The target is a tail protein from Gammaproteobacteria, or possibly one domain of it: MNQLKALTSYLLERKLVPAEQLHAGAQQLDLQLAWTQTELGLHMGNLRYRALFDLDDYSGHPGRLMALAGSWLEAKDPGRHLFALPAPTLTVKQKVPGSDLLDVSLALEFVEPLYLTEDAAGEIEVFGKTWSFQPHDLWVAEQGDVVVQGSTLP

The starting design is a helical minibinder of 66 residues: SEELKRKVQEEALVLSYEYLNDAEKFAKGLAELLEYAKENGMSEKEAEDFGELVTEVYIKMVKSNQ

Predicted starting complex, target first:
Amino acid sequence: MNQLKALTSYLLERKLVPAEQLHAGAQQLDLQLAWTQTELGLHMGNLRYRALFDLDDYSGHPGRLMALAGSWLEAKDPGRHLFALPAPTLTVKQKVPGSDLLDVSLALEFVEPLYLTEDAAGEIEVFGKTWSFQPHDLWVAEQGDVVVQGSTLP
Amino acid sequence: SEELKRKVQEEALVLSYEYLNDAEKFAKGLAELLEYAKENGMSEKEAEDFGELVTEVYIKMVKSNQ
């Protein structure tokens, strides 16, 4: 889930909130199987998932967050324009009456290809060969988990 | 059909990733994909519009990979 990780890193770099107040996670993972041989390996399908970014006690304007996220999407996720993805949504709640601090939730969808590599020691058997999954995409949260960097919940 | 559109969209994404470093192979693969789409019911205008979109997306993907 490279796009989830990349946008998380970007939002942290912009210092919108302290790192412990940013919670990022994936949910509603959907994999449409394709099984196409490519030069990058066996394309098993495209992973579509809903990403959720929660910013606790955000003191900035909600429009600034959307401008930063929107510009990042245009520069770093141009492949999204090939699909009819839902528009990103921003949910804003005033944390307490009279406070300038907001709890903000950014929700959007990503689509990314997944590949298998031919591997005699692999555990995946299909098309008369044995394959393994590439490990660099391993930090995907399960559905229902909302925070990658704050996954410990008391 | 919507099934054809979805298949073509997904193949275009894969093609763009596969040939990020080889624009000649990308262009050949895109031409083949668009011919497949037209043979299976996509209009010539729709195929041309999609081809322009994919090319524009590919160029942006190449730039972001630098």

The site on the target includes a helical stretch with Pro78, His81 and Leu82, loop residues Thr38, Glu39, Leu40 and Phe83, and strand residues His43 and Pro113. The binder's first helix runs from Phe83 to the Glu39 loop, its second offers Lys25 to Glu39, and its third lies against Pro78, His81 and Leu82. All structures and outcomes here are computed predictions, and none has been checked in the laboratory. Each trial mutates the baseline, the best design so far.

## Trial 1

The variant E10P, E18R, F50V, L53D shows a large loss in predicted affinity. It has no reliable pose, so only the old contacts can guide us. The binder's Glu10 lies against the target's Phe83, Glu18 hydrogen-bonds to the backbone of target Glu39, and Leu53 rests on target His81 and Leu82, which Phe50 also grazes. Proline may distort the first helix, and aspartate puts a charge into a nonpolar contact, but the effects cannot be separated.

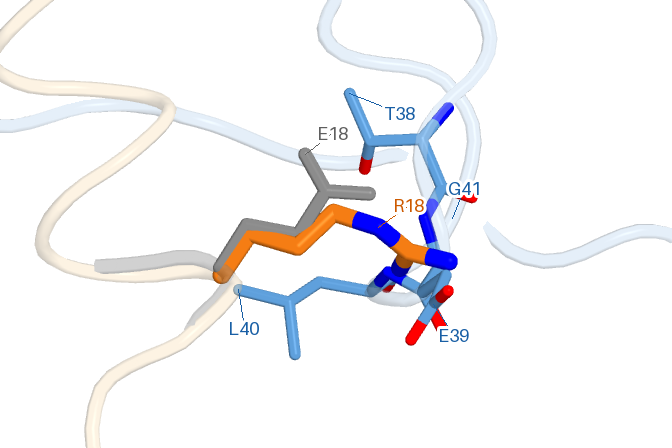
E18R beside target Thr38, Glu39 and Leu40, with the variant overlaid on the earlier pose; the old side chain is gray, the new one orange and the target blue. Each close-up shows one of several predicted models, with close polar atoms joined by dashes; the description keeps to bonds found in a majority of the models.

## Trial 2

With E10Q, L53N, V54A and S64V applied, binding is presumably maintained. Gln10 leaves the target's Phe83 and hydrogen-bonds to its Gln32, while Asn53 trades leucine's packing for a hydrogen bond to the target's His81 backbone. Ala54 only brushes target Leu82, and Val64 settles against target Lys76 and Pro78. New contacts may offset lost ones, and the baseline stays.

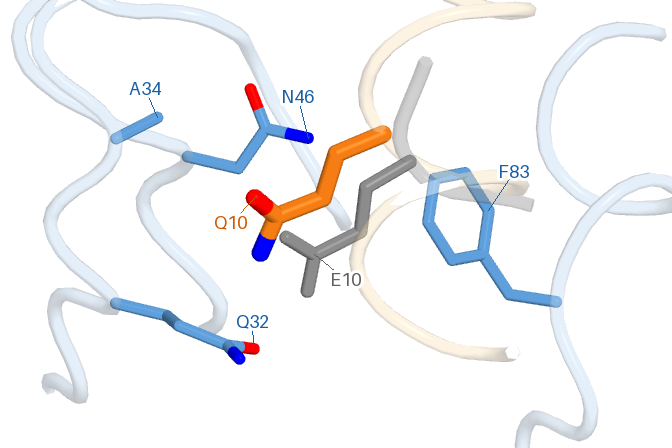
E10Q with target Gln32, Asn46 and Phe83.

## Trial 3

The predicted affinity of the R6Y, A12I, L53T, M61W variant comes out far behind the baseline, and its placement is uncertain. In the baseline, Arg6 and Ala12 lightly touch the target's Gln32 and Leu82, and Met61 lies on its Pro78. Isoleucine and tryptophan may crowd the target's helical stretch, while threonine shortens the reach of position 53.

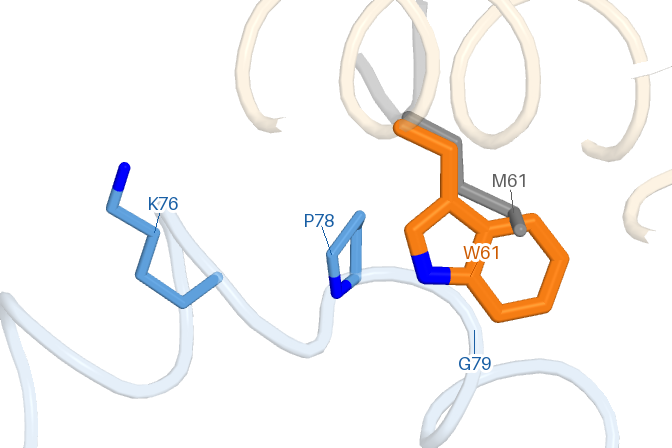
M61W with target Lys76, Pro78 and Gly79.

## Trial 4

Adding E10L, V14H, E18D and K25A should make binding much weaker. No dependable pose emerges. Alanine cannot keep Lys25's salt bridge to the target's Glu39, and the shorter Asp18 may miss the backbone of that same residue. Leu10 and His14 also reshape the surface facing target Phe83 and His43, so the damage could lie anywhere along this stretch.

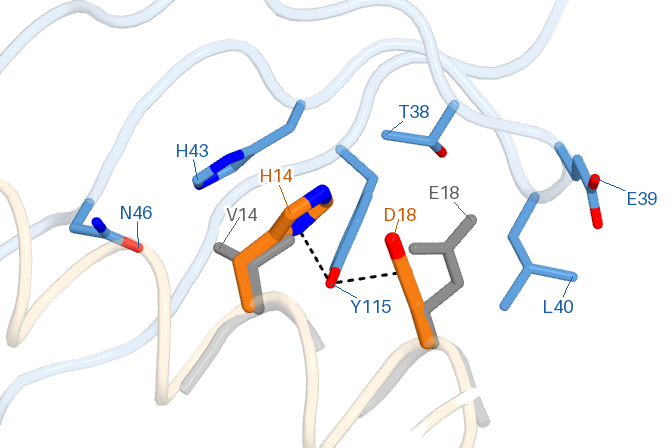
E18D and V14H with target Glu39, Leu40 and His43.

## Trial 5

For A12M, V14I, Y17F and F50A, the prediction is a large loss in affinity, with no well-defined complex. Val14 and Tyr17 normally rest on the target's His43 and Pro113, and their replacements are conservative. Beside target Leu82 the changes are greater: position 12 grows and position 50 loses its ring, which might upset the packing of the binder's own helices.

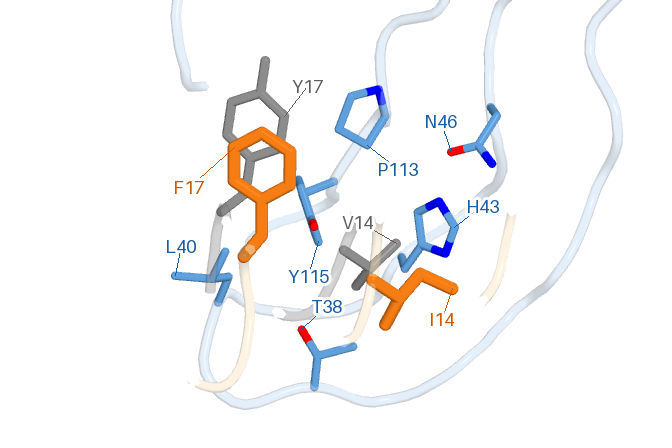
Y17F and V14I with target His43, Pro113 and Tyr115.

## Trial 6

With S64A applied, binding is presumably enhanced, and this variant becomes the baseline. Like serine, alanine only skims the target's Ala75 and Lys76, and the binder's Val57 even loses contact with target Pro78. The contacts do not explain the gain. Alanine favors helices more than serine does, so it may steady the end of the third helix.

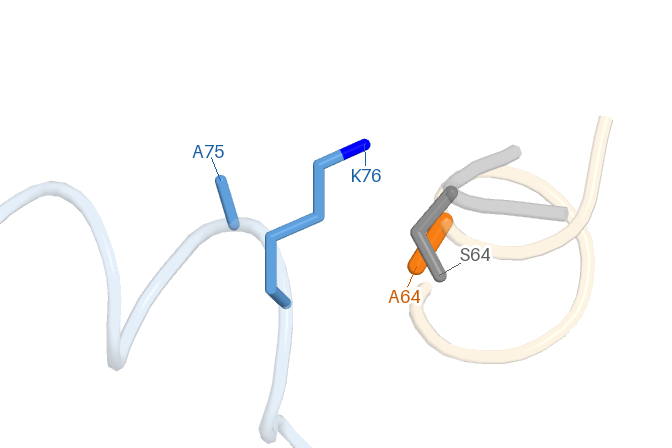
S64A with target Ala75 and Lys76.

## Trial 7

In predicted affinity, the E10K, Y17D, E18D, A64D variant falls far behind the baseline and cannot be placed reliably. Asp17 removes the ring that lies on the target's Pro113 and, together with Asp18, concentrates negative charge near the target's Glu39 loop. Lys10 and Asp64 alter the charge at positions that touch the target only lightly. Any of these could contribute.

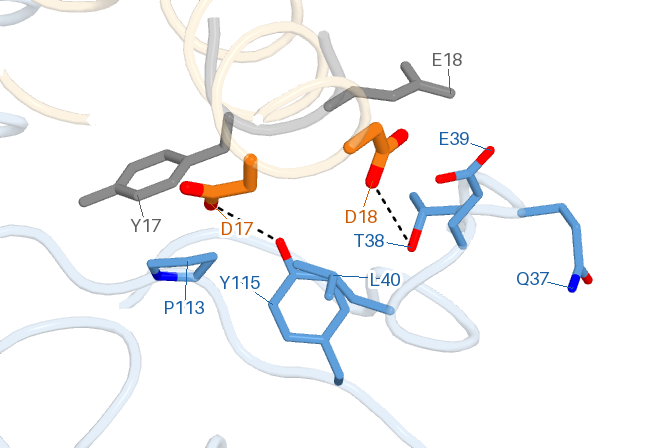
E18D and Y17D with target Thr38, Glu39 and Pro113.

## Trial 8

Adding K5L should make binding essentially no different. Neither lysine nor leucine makes lasting contact with the target, which probably explains the tolerance. The binder's Gln9 gains a hydrogen bond to the target's Leu82 backbone without a clear benefit, and the baseline is unchanged.

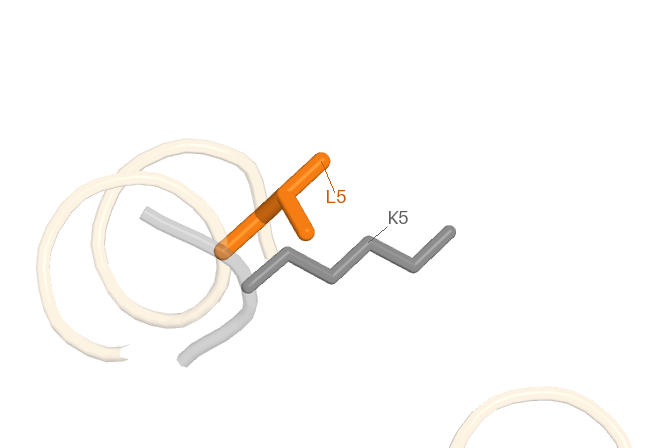
K5L, with no target residue close enough to be drawn.

## Trial 9

Combining L13R, V14L and E18L gives a large loss in computed affinity, and the pose becomes unreliable. The binder's Leu13 sits among the target's Leu82, Phe83 and Val111, a hydrophobic patch that probably suits arginine poorly. Leu14 changes the shape facing target His43. Leu18 removes a like charge near target Glu39, but its side chain cannot hydrogen-bond.

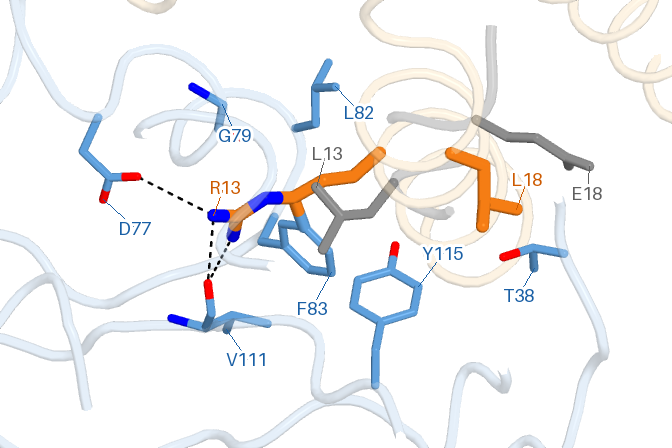
L13R and E18L with target Thr38, Leu82, Phe83 and Val111.

## Trial 10

With E10P, E18D, L53V and A64D applied, binding is presumably much reduced, and no credible pose is found. Proline again interrupts the first helix's backbone hydrogen bonding, and Asp18 has less reach toward the target's Glu39. In the third helix, Val53 offers less to target His81 and Leu82, and Asp64 displaces the favorable alanine.

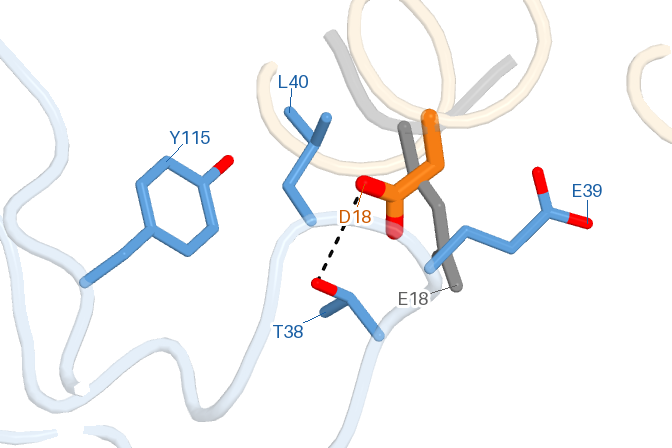
E18D with target Thr38, Glu39 and Leu40.

## Trial 11

The A12L, E18Q, K60R variant comes out behind the baseline in predicted affinity, with an uncertain pose. Arginine could in principle keep Lys60's salt bridge to the target's Glu74, and glutamine keeps Glu18's length while dropping its charge. Leu12 adds bulk beside target Leu82, making crowding a plausible, though unproven, cause.

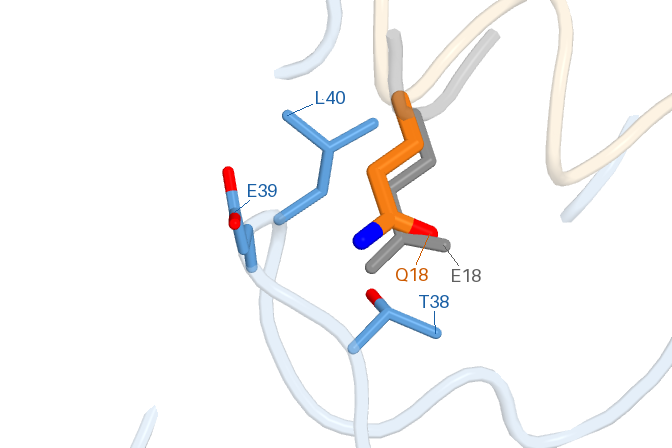
E18Q with target Thr38, Glu39 and Leu40.

## Trial 12

Adding R6G, E18V, K25H and L53S should make binding far weaker. The model finds no trustworthy arrangement. Val18 and His25 probably give up the hydrogen bond and salt bridge to the target's Glu39. Meanwhile glycine may loosen the first helix, and Ser53 leaves little to cover target His81 and Leu82.

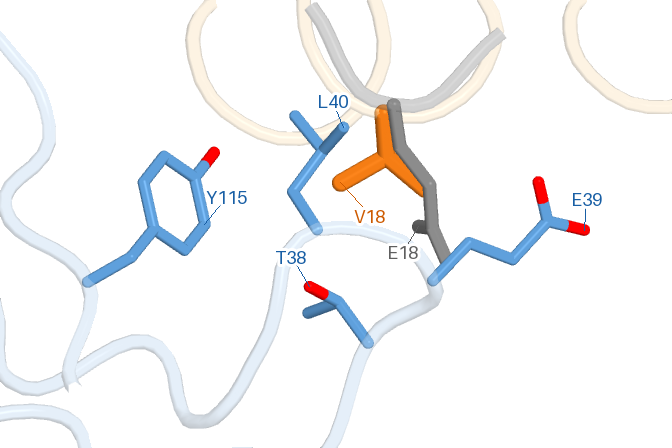
E18V with target Thr38, Glu39 and Leu40.

## Trial 13

The single mutation V57W brings a large predicted loss in affinity and leaves the pose unresolved. Here the responsible position is clear. Val57 fits against the target's Leu82, and tryptophan's double ring probably needs more room than exists there. Extra hydrophobic surface is useful only where it fits.

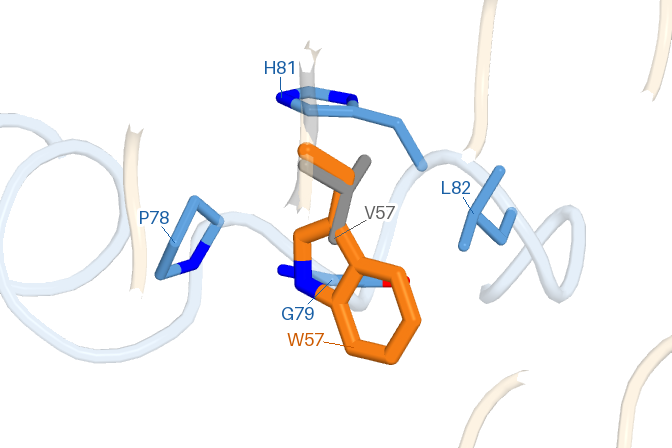
V57W with target Pro78, His81 and Leu82.

## Trial 14

With S16V, E35R and V54S applied, binding is presumably enhanced, and all three enter the baseline. Positions 16 and 35 have no steady target contact before or after, and Ser54 touches the target's Leu82 less than valine does. However, the binder's Ala12 and Phe50 now pack against Leu82, and its Arg6 forms a salt bridge with target Asp30. The helices may be seating more closely, though no single mutation can take the credit.

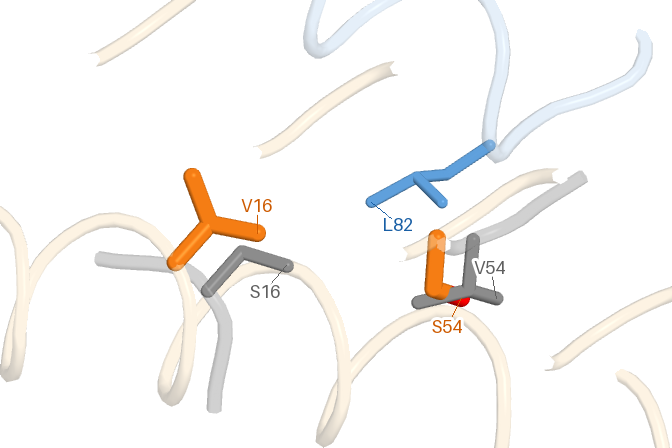
V54S and S16V with target Leu82.

## Trial 15

The predicted affinity of the K5L, R6Q, L20V, K63E variant comes out ahead, making it the new baseline. Gln6 gives up arginine's salt bridge to target Asp30 and hydrogen bond to target Gln32, so those appear dispensable. The other mutated positions make no lasting target contact. The binder's Gln9 gains a hydrogen bond to the target's Leu82 backbone, but it also does so in trial 8 without benefit, leaving this gain largely unexplained.

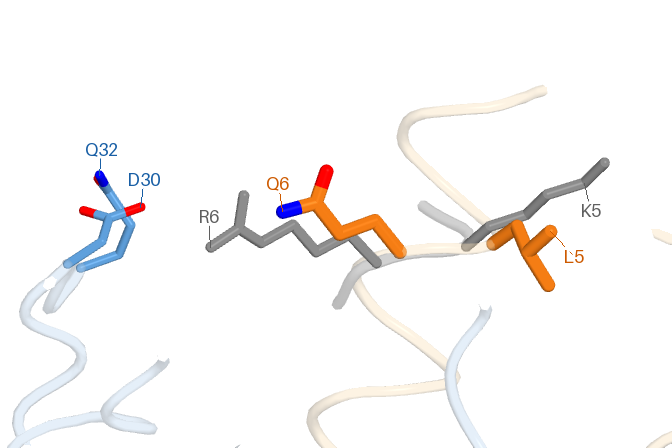
R6Q and K5L with target Asp30 and Gln32.

## Trial 16

Adding A12Y should make binding much weaker, and the variant has no convincing pose. Alanine's methyl group already packs against the target's Leu82, so a tyrosine ring probably cannot fit. This isolated result supports the suspicion that isoleucine, methionine and leucine crowd the same spot in earlier trials.

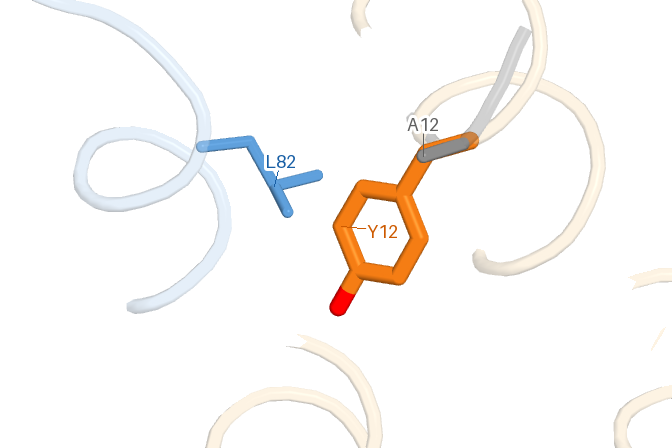
A12Y beside target Leu82, with the variant overlaid on the earlier pose.

## Trial 17

The variant Q9H, L13R, K25I, V57T shows a large drop in predicted affinity and cannot be positioned with confidence. His9 may lose the hydrogen bond to the target's Leu82 backbone, Arg13 brings charge into the neighboring hydrophobic patch, and Thr57 adds polarity there. Ile25 also removes the salt bridge to target Glu39. The baseline stays.

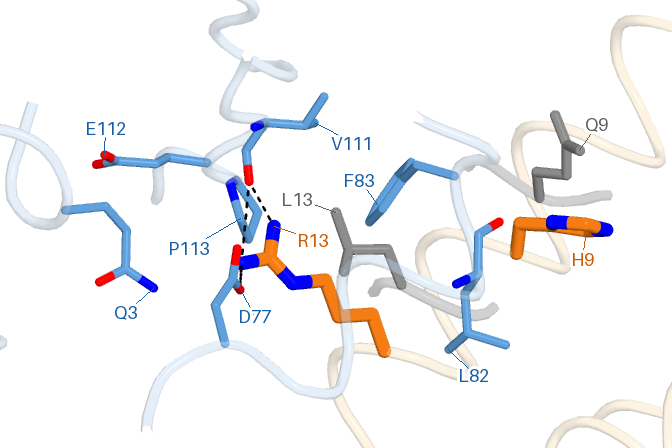
L13R and Q9H with target Leu82, Phe83 and Val111.

## The final design

The best design comes from trial 15 and carries K5L, R6Q, S16V, L20V, E35R, V54S, K63E and S64A. Its interface is modelled with confidence, and it is predicted to bind far better than the start: SEELLQKVQEEALVLVYEYVNDAEKFAKGLAELLRYAKENGMSEKEAEDFGELSTEVYIKMVEANQ

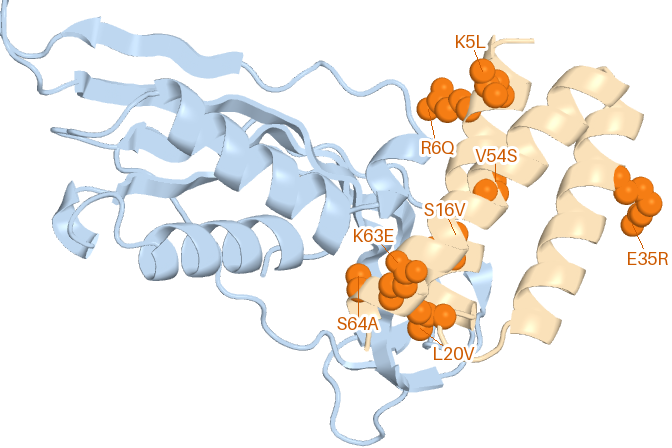
The whole final complex, with the target pale blue, the binder pale orange and side chains that differ from the start as orange spheres.

The predictions favor a close, mostly nonpolar fit around the target's Leu82 and Phe83. The binder supplies it with small Ala12, compact Val57 and the hydrophobic Leu13, Phe50 and Leu53, while Gln9 hydrogen-bonds to the target backbone. Position 53 also tolerates asparagine in one combination. Alongside, the binder's Val14 and Tyr17 cover target His43 and Pro113, its Met61 rests on Pro78, and its Lys60 pairs with Glu74.

At the target's Glu39 loop, the predictions favor keeping the binder's Lys25 and Glu18, despite the latter's like charge. Every variant replacing either fares worse, although neither is ever changed alone.

The clearest thing to avoid is a bulky ring at binder position 12 or 57. Charge at 13 or 53 and proline at 10 are also suspect, on evidence from combined mutations. The predicted gains come from alanine at 64 and from combinations that mostly alter the margins of the interface or positions outside it, leaving the central side chains in place.